The target was the putative auto-transporter adhesin head GIN domain-containing protein from Imperialibacter.

Target sequence: MKSIGLFLLFSLPLFSAGYAQNAMVSEYRDLRPFSAIYARGGIDVYIKQNDSTTTLVEGTLQEMKYLMTEVVEDVLYIYYSDKRLKDGRNRKGRVYITIPTIAGIKSRGGSDVYGEGIFKLDEIELIATGGSDIRMAVAAKKLVANSSGGADIILSGETDFFKAEASGGSDINAHDLKVKRAELQAGGGADIHISFVEELSAEVHGGADISYRGTPDKVYVVQKGGGDVKRRN

Starting binder sequence: MSRIEELKRQLREVREKIKELVGMDYDPGAAFSGFPTAKGMVPPEKIDPSVDKEKLEEYKKEFRRLREEFEEEIDK

In silico complex, binder last:
């Protein structure tokens, strides 16, 4: 077939040409194994715990070839390779992941990560920076959360040990997280919120706040500067 | 070779040095804090106590530095 549009039966391909540039498409990526993800550039990630690993990428046809999913030393990097897409153009990239276990999630630059269901894990580390958010429910022995730069981390479920650090204007919301032992640090204008904790170690500096509810068996507080550690009911 | 490809090569080299030192596969930075991950890696508690811990920490620090550089490079 030499040219598009000379055949009436092929006018359907011409009809679709304009849609192809703006059309949402999806494709599975066949990737090397990984145990951690790093998402940036406004690409959102939806992740679910399952017996098999799958990675499904969704976006416009135009952006699809620039939406990178690259495994480097056990970390899946999710980013745009084209500078024009990095600079805040109208981006619609999304990545859907199933995976048996996950050990680390890092998000930056407005990329949000949403966990579906409760992740049953040994340990997990969550890092959110630059206006990006992470929302997850976990059942884990150890949970580490770090937020900065206006990022938010929202946590539910349960863990034996919770270590959290928030700085800048960021928040860590663990209202629905049941914790045996927590080590919390907040600085700048950051906030950390926790409700169900047996042993609490809390340190604040600057204008940061840590709030907790209930009656922990042990509470250790260090305040440096104008920040507060407050019990709320 | 691009800066990104060079950084990937350097990361592999440091990982191989750690593997040689520890005598097994060991991913020093997959969880962003320099601890092993579940995939094909050995938990830190199974590392032979006779391993040169100072050298191991030196390699872990270099691996983390290279990964941070790689992350900065892909942000450009």
């Amino acid at each position: 077939m030499k040219s598009i549009g000379l055949f009436l039966l092929f006018s359907l391909p011409l009809f679709s040409a304009g849609y192809a540039q703006n059309a949402m498409v999806s494709e599975y990526r066949d990737l090397r194994p990984f145990s951690a993800i790093y998402a940036r550039g406004g690409i959102d990630v939806y992740i679910k715990q399952n017996d098999s690993t799958t990675t499904l990428v969704e976006g416009t046809l135009q952006e699809m070839k620039y939406l990178m999913t690259e495994v480097v030393e056990d970390v899946l990097y999710i980013y745009y390779s084209d500078k024009r897409l990095k600079d805040g153009r109208n981006r619609k990239g999304r990545v859907y992941i199933t995976i048996p276990t996950i050990a680390g999630i890092k998000s930056r630059g407005g990329s949000d990560v949403y966990g579906e269901g409760i992740f049953k894990l040994d340990e997990i580390e969550l890092i959110a920076t630059g206006g990006s958010d992470i929302r997850m429910a976990v059942a884990a022995k150890k949970l580490v959360a770090n937020s900065s730069g206006g990022a938010d981390i929202i946590l539910s479920g349960e863990t034996d040990f919770f270590k959290a650090e928030a700085s800048g204007g960021s928040d860590i919301n663990a209202h629905d997280l049941k914790v045996k032992r927590a080590e919390l640090q907040a600085g700048g204008g950051a906030d950390i919120h926790i409700s169900f904790v047996e042993e609490l170690s809390a340190e604040v500096h600057g204008g940061a706040d840590i709030s907790y509810r209930g009656t922990p068996d042990k509470v250790y507080v260090v305040q440096k500067g104008g920040g507060d550690v407050k019990r709320r009911n | 070779m691009s800066r990104i490809e060079e950084l990937k090569r350097q990361l592999r080299e440091v990982r191989e040095k750690i593997k040689e030192l520890v005598g097994m596969d060991y991913d020093p930075g997959a969880a962003f804090s320099g601890f092993p991950t579940a995939k094909g890696m050995v938990p830190p508690e199974k590392i032979d106590p006779s391993v040169d811990k100072e050298k191991l920490e030196e390699y872990k620090k270099e691996f983390r530095r290279l990964r941070e550089e790689f992350e900065e490079e892909i942000d450009k």

All structures were predictions, and the changes in binding were computed from them rather than measured.

Round 1 put glutamate in place of Arg67, in the second helix of the starting binder, which served as the template. Predicted affinity fell sharply. Arginine had hydrogen-bonded to target Tyr77 and the backbone of Val72 and Glu73 while resting against Val75, whereas glutamate only grazed Val75 and Tyr77. Its negative charge probably also suited the nearby acidic target loop poorly, and the substitution was dropped.

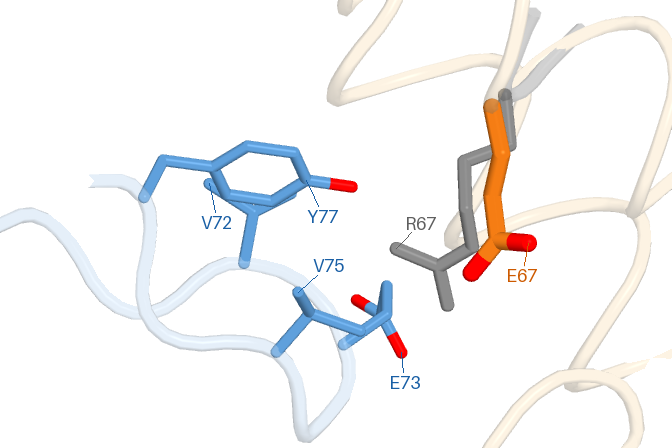
Glutamate (orange) in place of Arg67 (gray), with target Val72, Glu73, Val75 and Tyr77 in blue. These views use one predicted model apiece and draw its polar contacts as dashes; the text counts only contacts that most of the models share.

In round 2, leucine in place of Phe32, in the binder's loop, left predicted affinity about the same. The ring had covered target Ala36, Val75, Gly104, Ile105, Lys106 and Ile127, while leucine scarcely reached Glu125 and Ile127. The contacts did not explain why this loss was tolerated. The template kept phenylalanine.

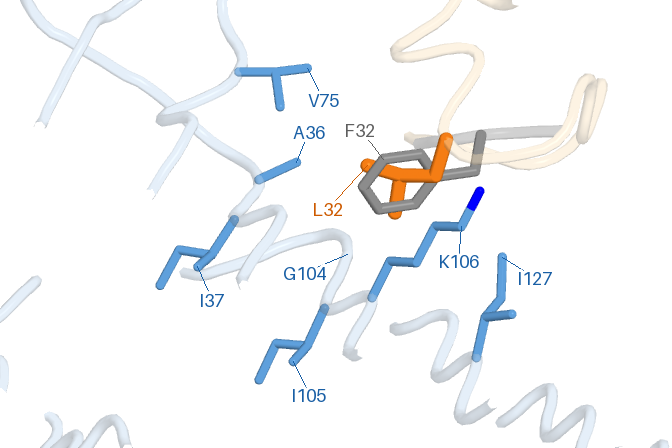
Leucine in place of Phe32, with target residues including Ala36, Val75, Ile105 and Ile127.

Round 3 placed histidine in the loop in place of Lys39, and the variant was predicted to bind similarly. Lysine had only brushed target Pro33, Ser35 and Asp74, and histidine found no lasting partner, so there was apparently little to lose. Lysine stayed.

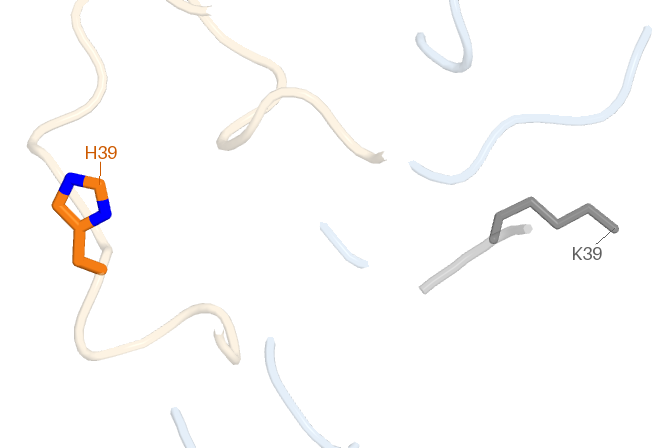
Histidine in place of Lys39, with the old binder laid onto the new pose.

With glycine in place of loop residue Ala31, round 4 hardly altered predicted affinity, and alanine was retained. Both residues made only marginal contact with target Glu125. Binder Phe32 gained packing against target Ile37, while binder Arg67 lost its hydrogen bonds to target Val72 and Tyr77, suggesting that those bonds alone did not account for round 1.

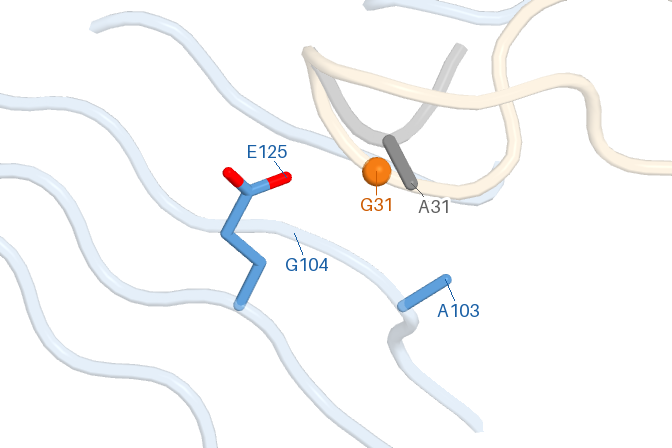
Glycine in place of Ala31, with target Ala103, Gly104 and Glu125.

Round 5 tested asparagine in place of Asp27, with no appreciable change in predicted binding. The loop aspartate had sat near the like charge of target Asp74. Asparagine removed that pairing but formed no steady contact, and binder Arg67 lost its hydrogen bond to target Val72. The template was unchanged.

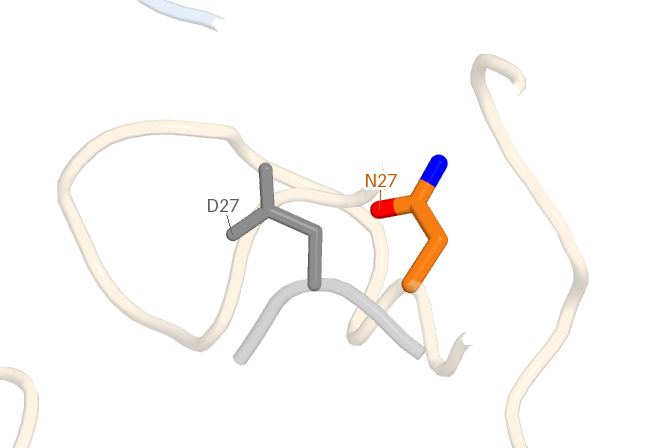
Asparagine in place of Asp27, with the old binder laid onto the new pose.

Glutamine in place of Asp75, near the end of the second helix, left predicted affinity level in round 6. Aspartate had formed salt bridges with target Arg40 and Arg108. Glutamine still lay against Arg40 and hydrogen-bonded to it, which may have compensated, although binder Ile74 lost its packing against target Tyr77. Aspartate was kept.

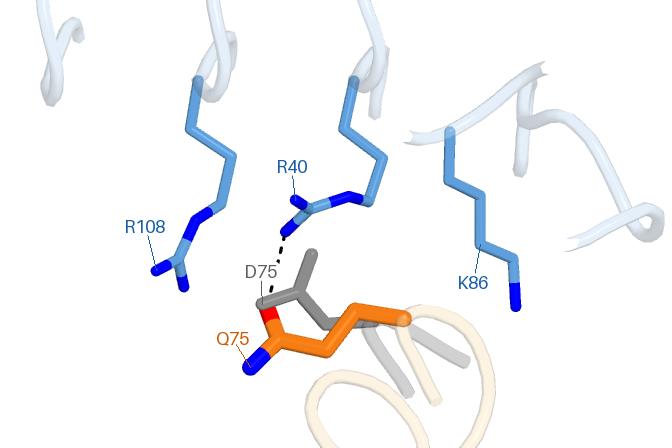
Glutamine in place of Asp75, with target Arg40, Lys86 and Arg108.

Round 7 introduced tyrosine in place of Lys39, and this variant was predicted to bind about as well as the template. Like histidine, tyrosine replaced the lysine's faint contacts with nothing persistent, and it was not carried forward.

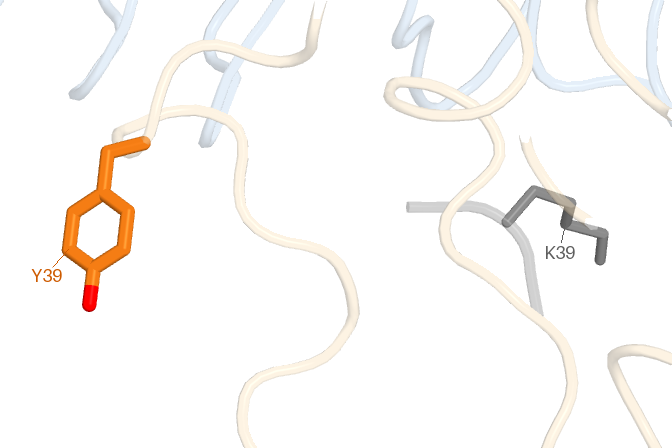
Tyrosine in place of Lys39, with the old binder laid onto the new pose.

In round 8, with aspartate in place of loop residue Phe35, predicted affinity rose. Phenylalanine had lacked a stable partner, whereas aspartate formed salt bridges with target Lys142 and Lys163, a charge match that probably drove the gain. The pose also shifted. Binder Arg12 and Arg15 gained salt bridges to target Glu73 and Asp74, respectively, and binder Arg67 lost its hydrogen bonds to the target backbone. This variant became the template.

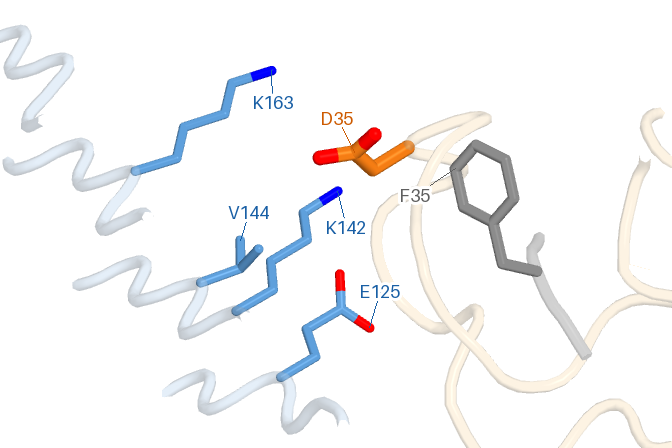
Aspartate in place of Phe35, with target Glu125, Lys142, Val144 and Lys163, and the old binder laid onto the new pose.

Round 9 put phenylalanine in place of Ser33, and the variant was predicted to bind worse. The loop serine's hydrogen bonds to target Glu125 gave way to packing against the patch around target Ala36, Val75 and Ile127, which binder Phe32 occupied in the template. Losing a polar anchor and competing for that patch could both have contributed. Serine was retained.

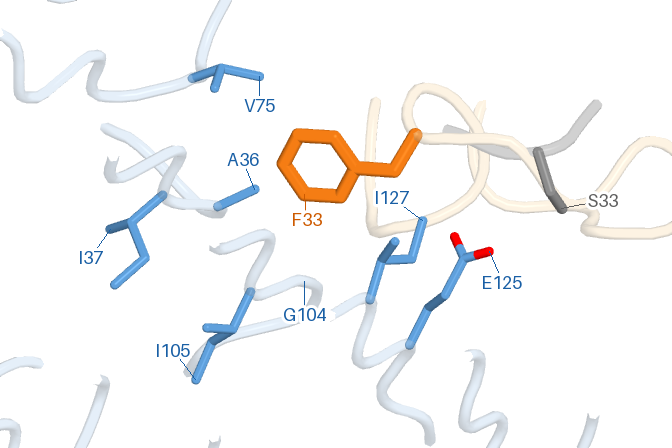
Phenylalanine in place of Ser33, with target Ala36, Val75, Glu125 and Ile127, and the old binder laid onto the new pose.

Round 10 tested glutamate in place of Arg67 on the template carrying Asp35, and predicted affinity fell. Here both side chains merely skimmed target Val75 and Tyr77, so direct contacts offered little explanation. Elsewhere, binder Arg12 and Pro28 lost interactions with target Glu73, and binder Asp27 lost a hydrogen bond to target Ser35. Repulsion from the target's acidic loop would fit both this result and round 1. Arginine stayed.

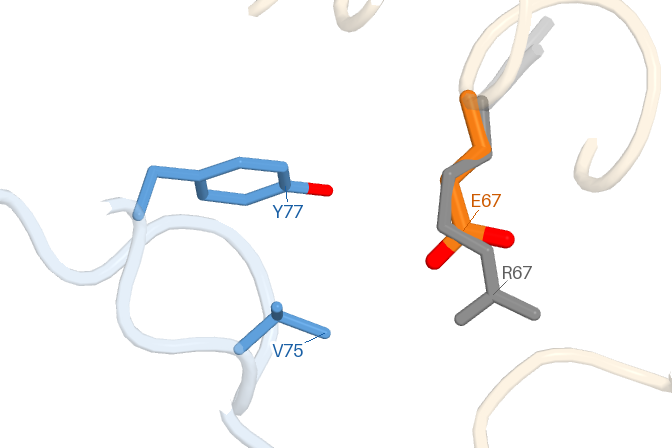
Glutamate in place of Arg67, with target Val75 and Tyr77.

Leucine in place of Ala38, in round 11, gave a design that was predicted to bind better. Alanine had hardly reached target Glu123 and Lys142, whereas leucine settled against Glu123, Glu125 and Val144. Its loop neighbor Thr37 traded a hydrogen bond to target Lys142 for packing against Val144 and Phe161. The larger nonpolar side chain probably seated the loop more snugly on these strands, and it joined the template.

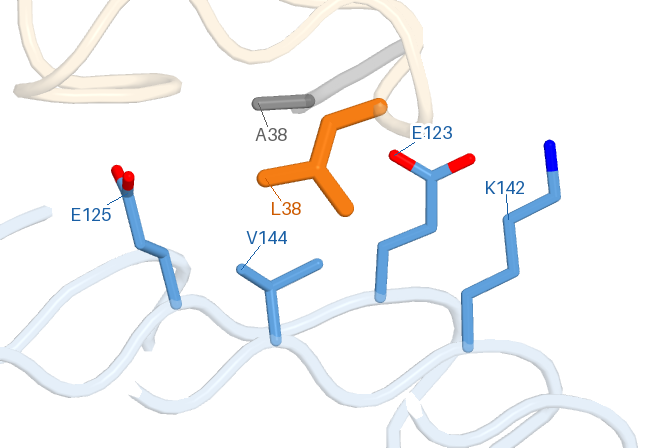
Leucine in place of Ala38, with target Glu123, Glu125, Lys142 and Val144.

Round 12 introduced proline in place of Tyr26, and predicted affinity rose. Neither residue did more than brush target Asp74, so the contacts did not explain the gain. Proline restricts the backbone and may have steadied the binder's loop. The substitution was carried forward.

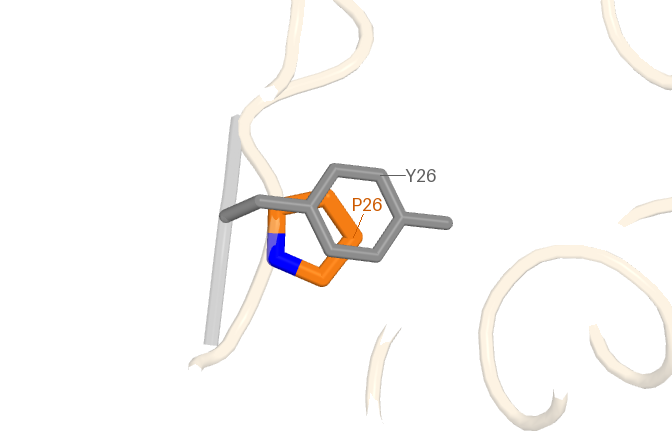
Proline in place of Tyr26, with no target residue close enough to be drawn.

In round 13, tryptophan in place of Phe32 made little difference to predicted binding. The larger ring covered much the same patch, exchanging target Gly104 and Ile105 for Ile37 and Tyr38, and the backbone hydrogen bond to Glu125 persisted. Together with round 2, this suggested tolerance for hydrophobic side chains of different sizes. Phenylalanine remained.

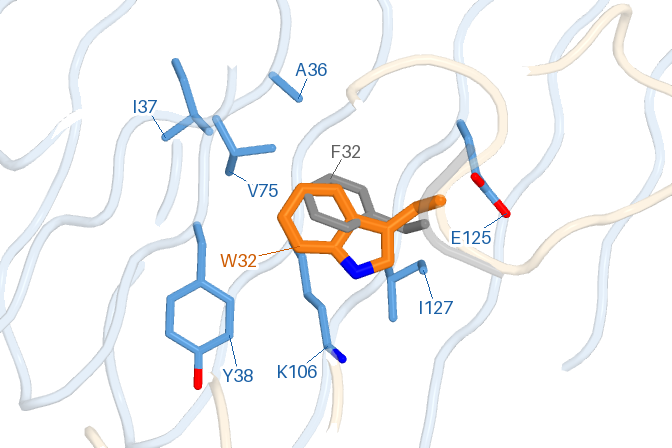
Tryptophan in place of Phe32, with target residues including Ala36, Ile37, Tyr38 and Ile127.

With lysine in place of loop residue Pro28, the round 14 variant was predicted to bind worse. Proline had rested against target Glu73 and Asp74, while lysine, despite its complementary charge, made only glancing contact with Ser35 and Asp74. The salt bridges from binder Arg12 to target Glu73 and binder Arg15 to target Asp74 also disappeared. Shape apparently mattered more than charge here, and proline was kept.

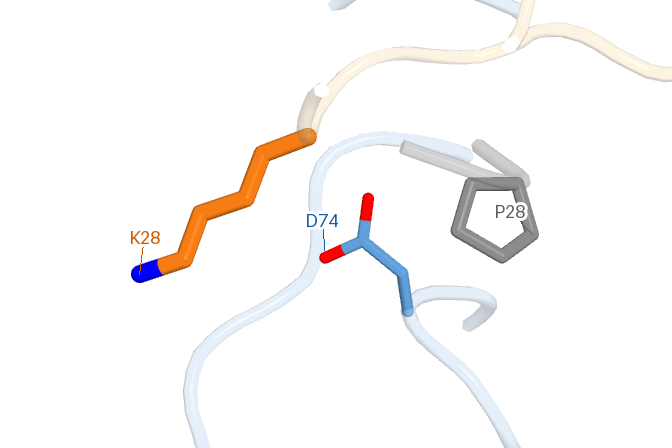
Lysine in place of Pro28, with target Asp74, and the old binder laid onto the new pose.

Round 15 put tyrosine in place of Arg12, in the first helix, and predicted affinity held steady. Arginine's salt bridge with target Glu73 was reduced to a slight touch, perhaps tolerated because binder Arg15 also paired with that glutamate. The template kept arginine.

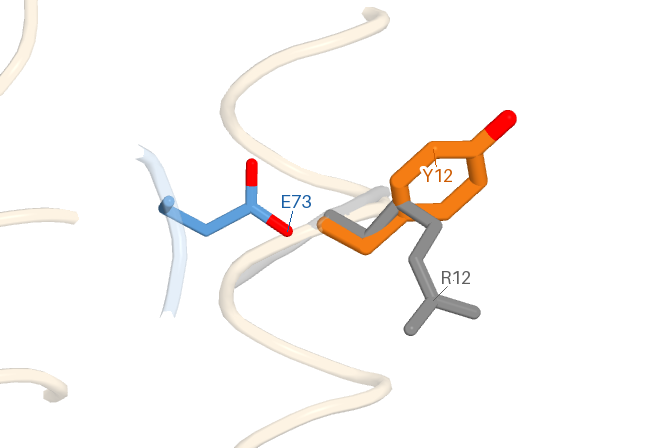
Tyrosine in place of Arg12, with target Glu73.

Glutamate in place of Lys76, at the binder's C-terminus, left predicted binding essentially unchanged in round 16. A backbone hydrogen bond to target Lys86 was lost, and glutamate approached Lys83 and Lys86 without forming a salt bridge, possibly because the chain end was mobile. It was not adopted.

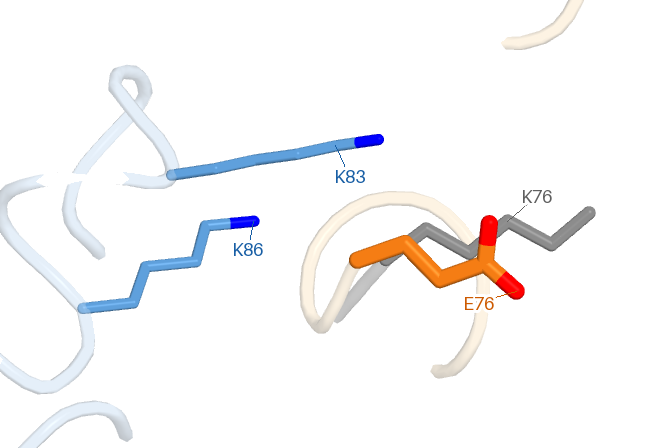
Glutamate in place of Lys76, with target Lys83 and Lys86.

The best design was the template from round 12, with proline in place of Tyr26, aspartate in place of Phe35 and leucine in place of Ala38. It was predicted to bind far better than the starting binder, and its interface was modelled with confidence.

Final binder sequence: MSRIEELKRQLREVREKIKELVGMDPDPGAAFSGDPTLKGMVPPEKIDPSVDKEKLEEYKKEFRRLREEFEEEIDK

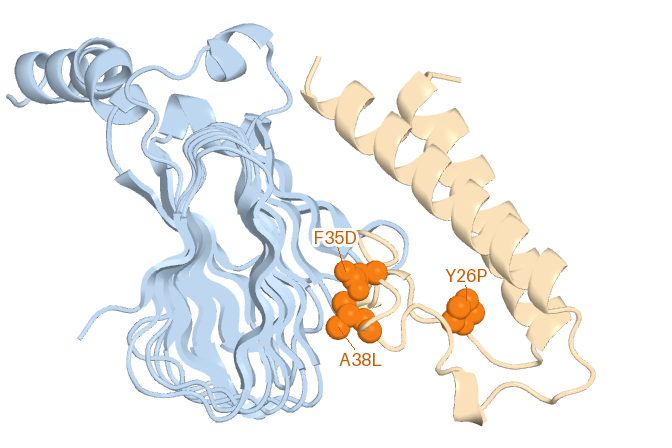
The final complex, with the target pale blue, the binder pale orange and the side chains that differ from the start as orange spheres.

Overall, the predictions favored a binder whose loop fitted closely against the target's strands. This meant an acid at binder position 35 near target Lys163, a larger nonpolar side chain at 38 against target Val144, and a small hydrogen-bonding residue at 33 beside target Glu125. Proline was favored at binder positions 26 and 28, while 32 accepted each hydrophobic residue tried. Binder Lys39 paired with target Asp122 in the final model, but was varied only before that contact appeared.

The helices supplied much of the remaining modelled interface. Binder Lys8, Arg12 and Arg15 met the acidic target residues Glu70, Glu73 and Asp74, and binder Glu71 and Asp75 met the basic target residues Lys106, Arg40 and Arg108, although the charges at 12 and 75 were individually dispensable. Binder Phe70 and Ile74, neither of which was varied, together covered target Tyr38, Val72, Tyr77 and Tyr79. The predictions argued against giving the binder an acid in place of Arg67, a bulky aromatic residue in place of Ser33, or a flexible lysine in place of Pro28.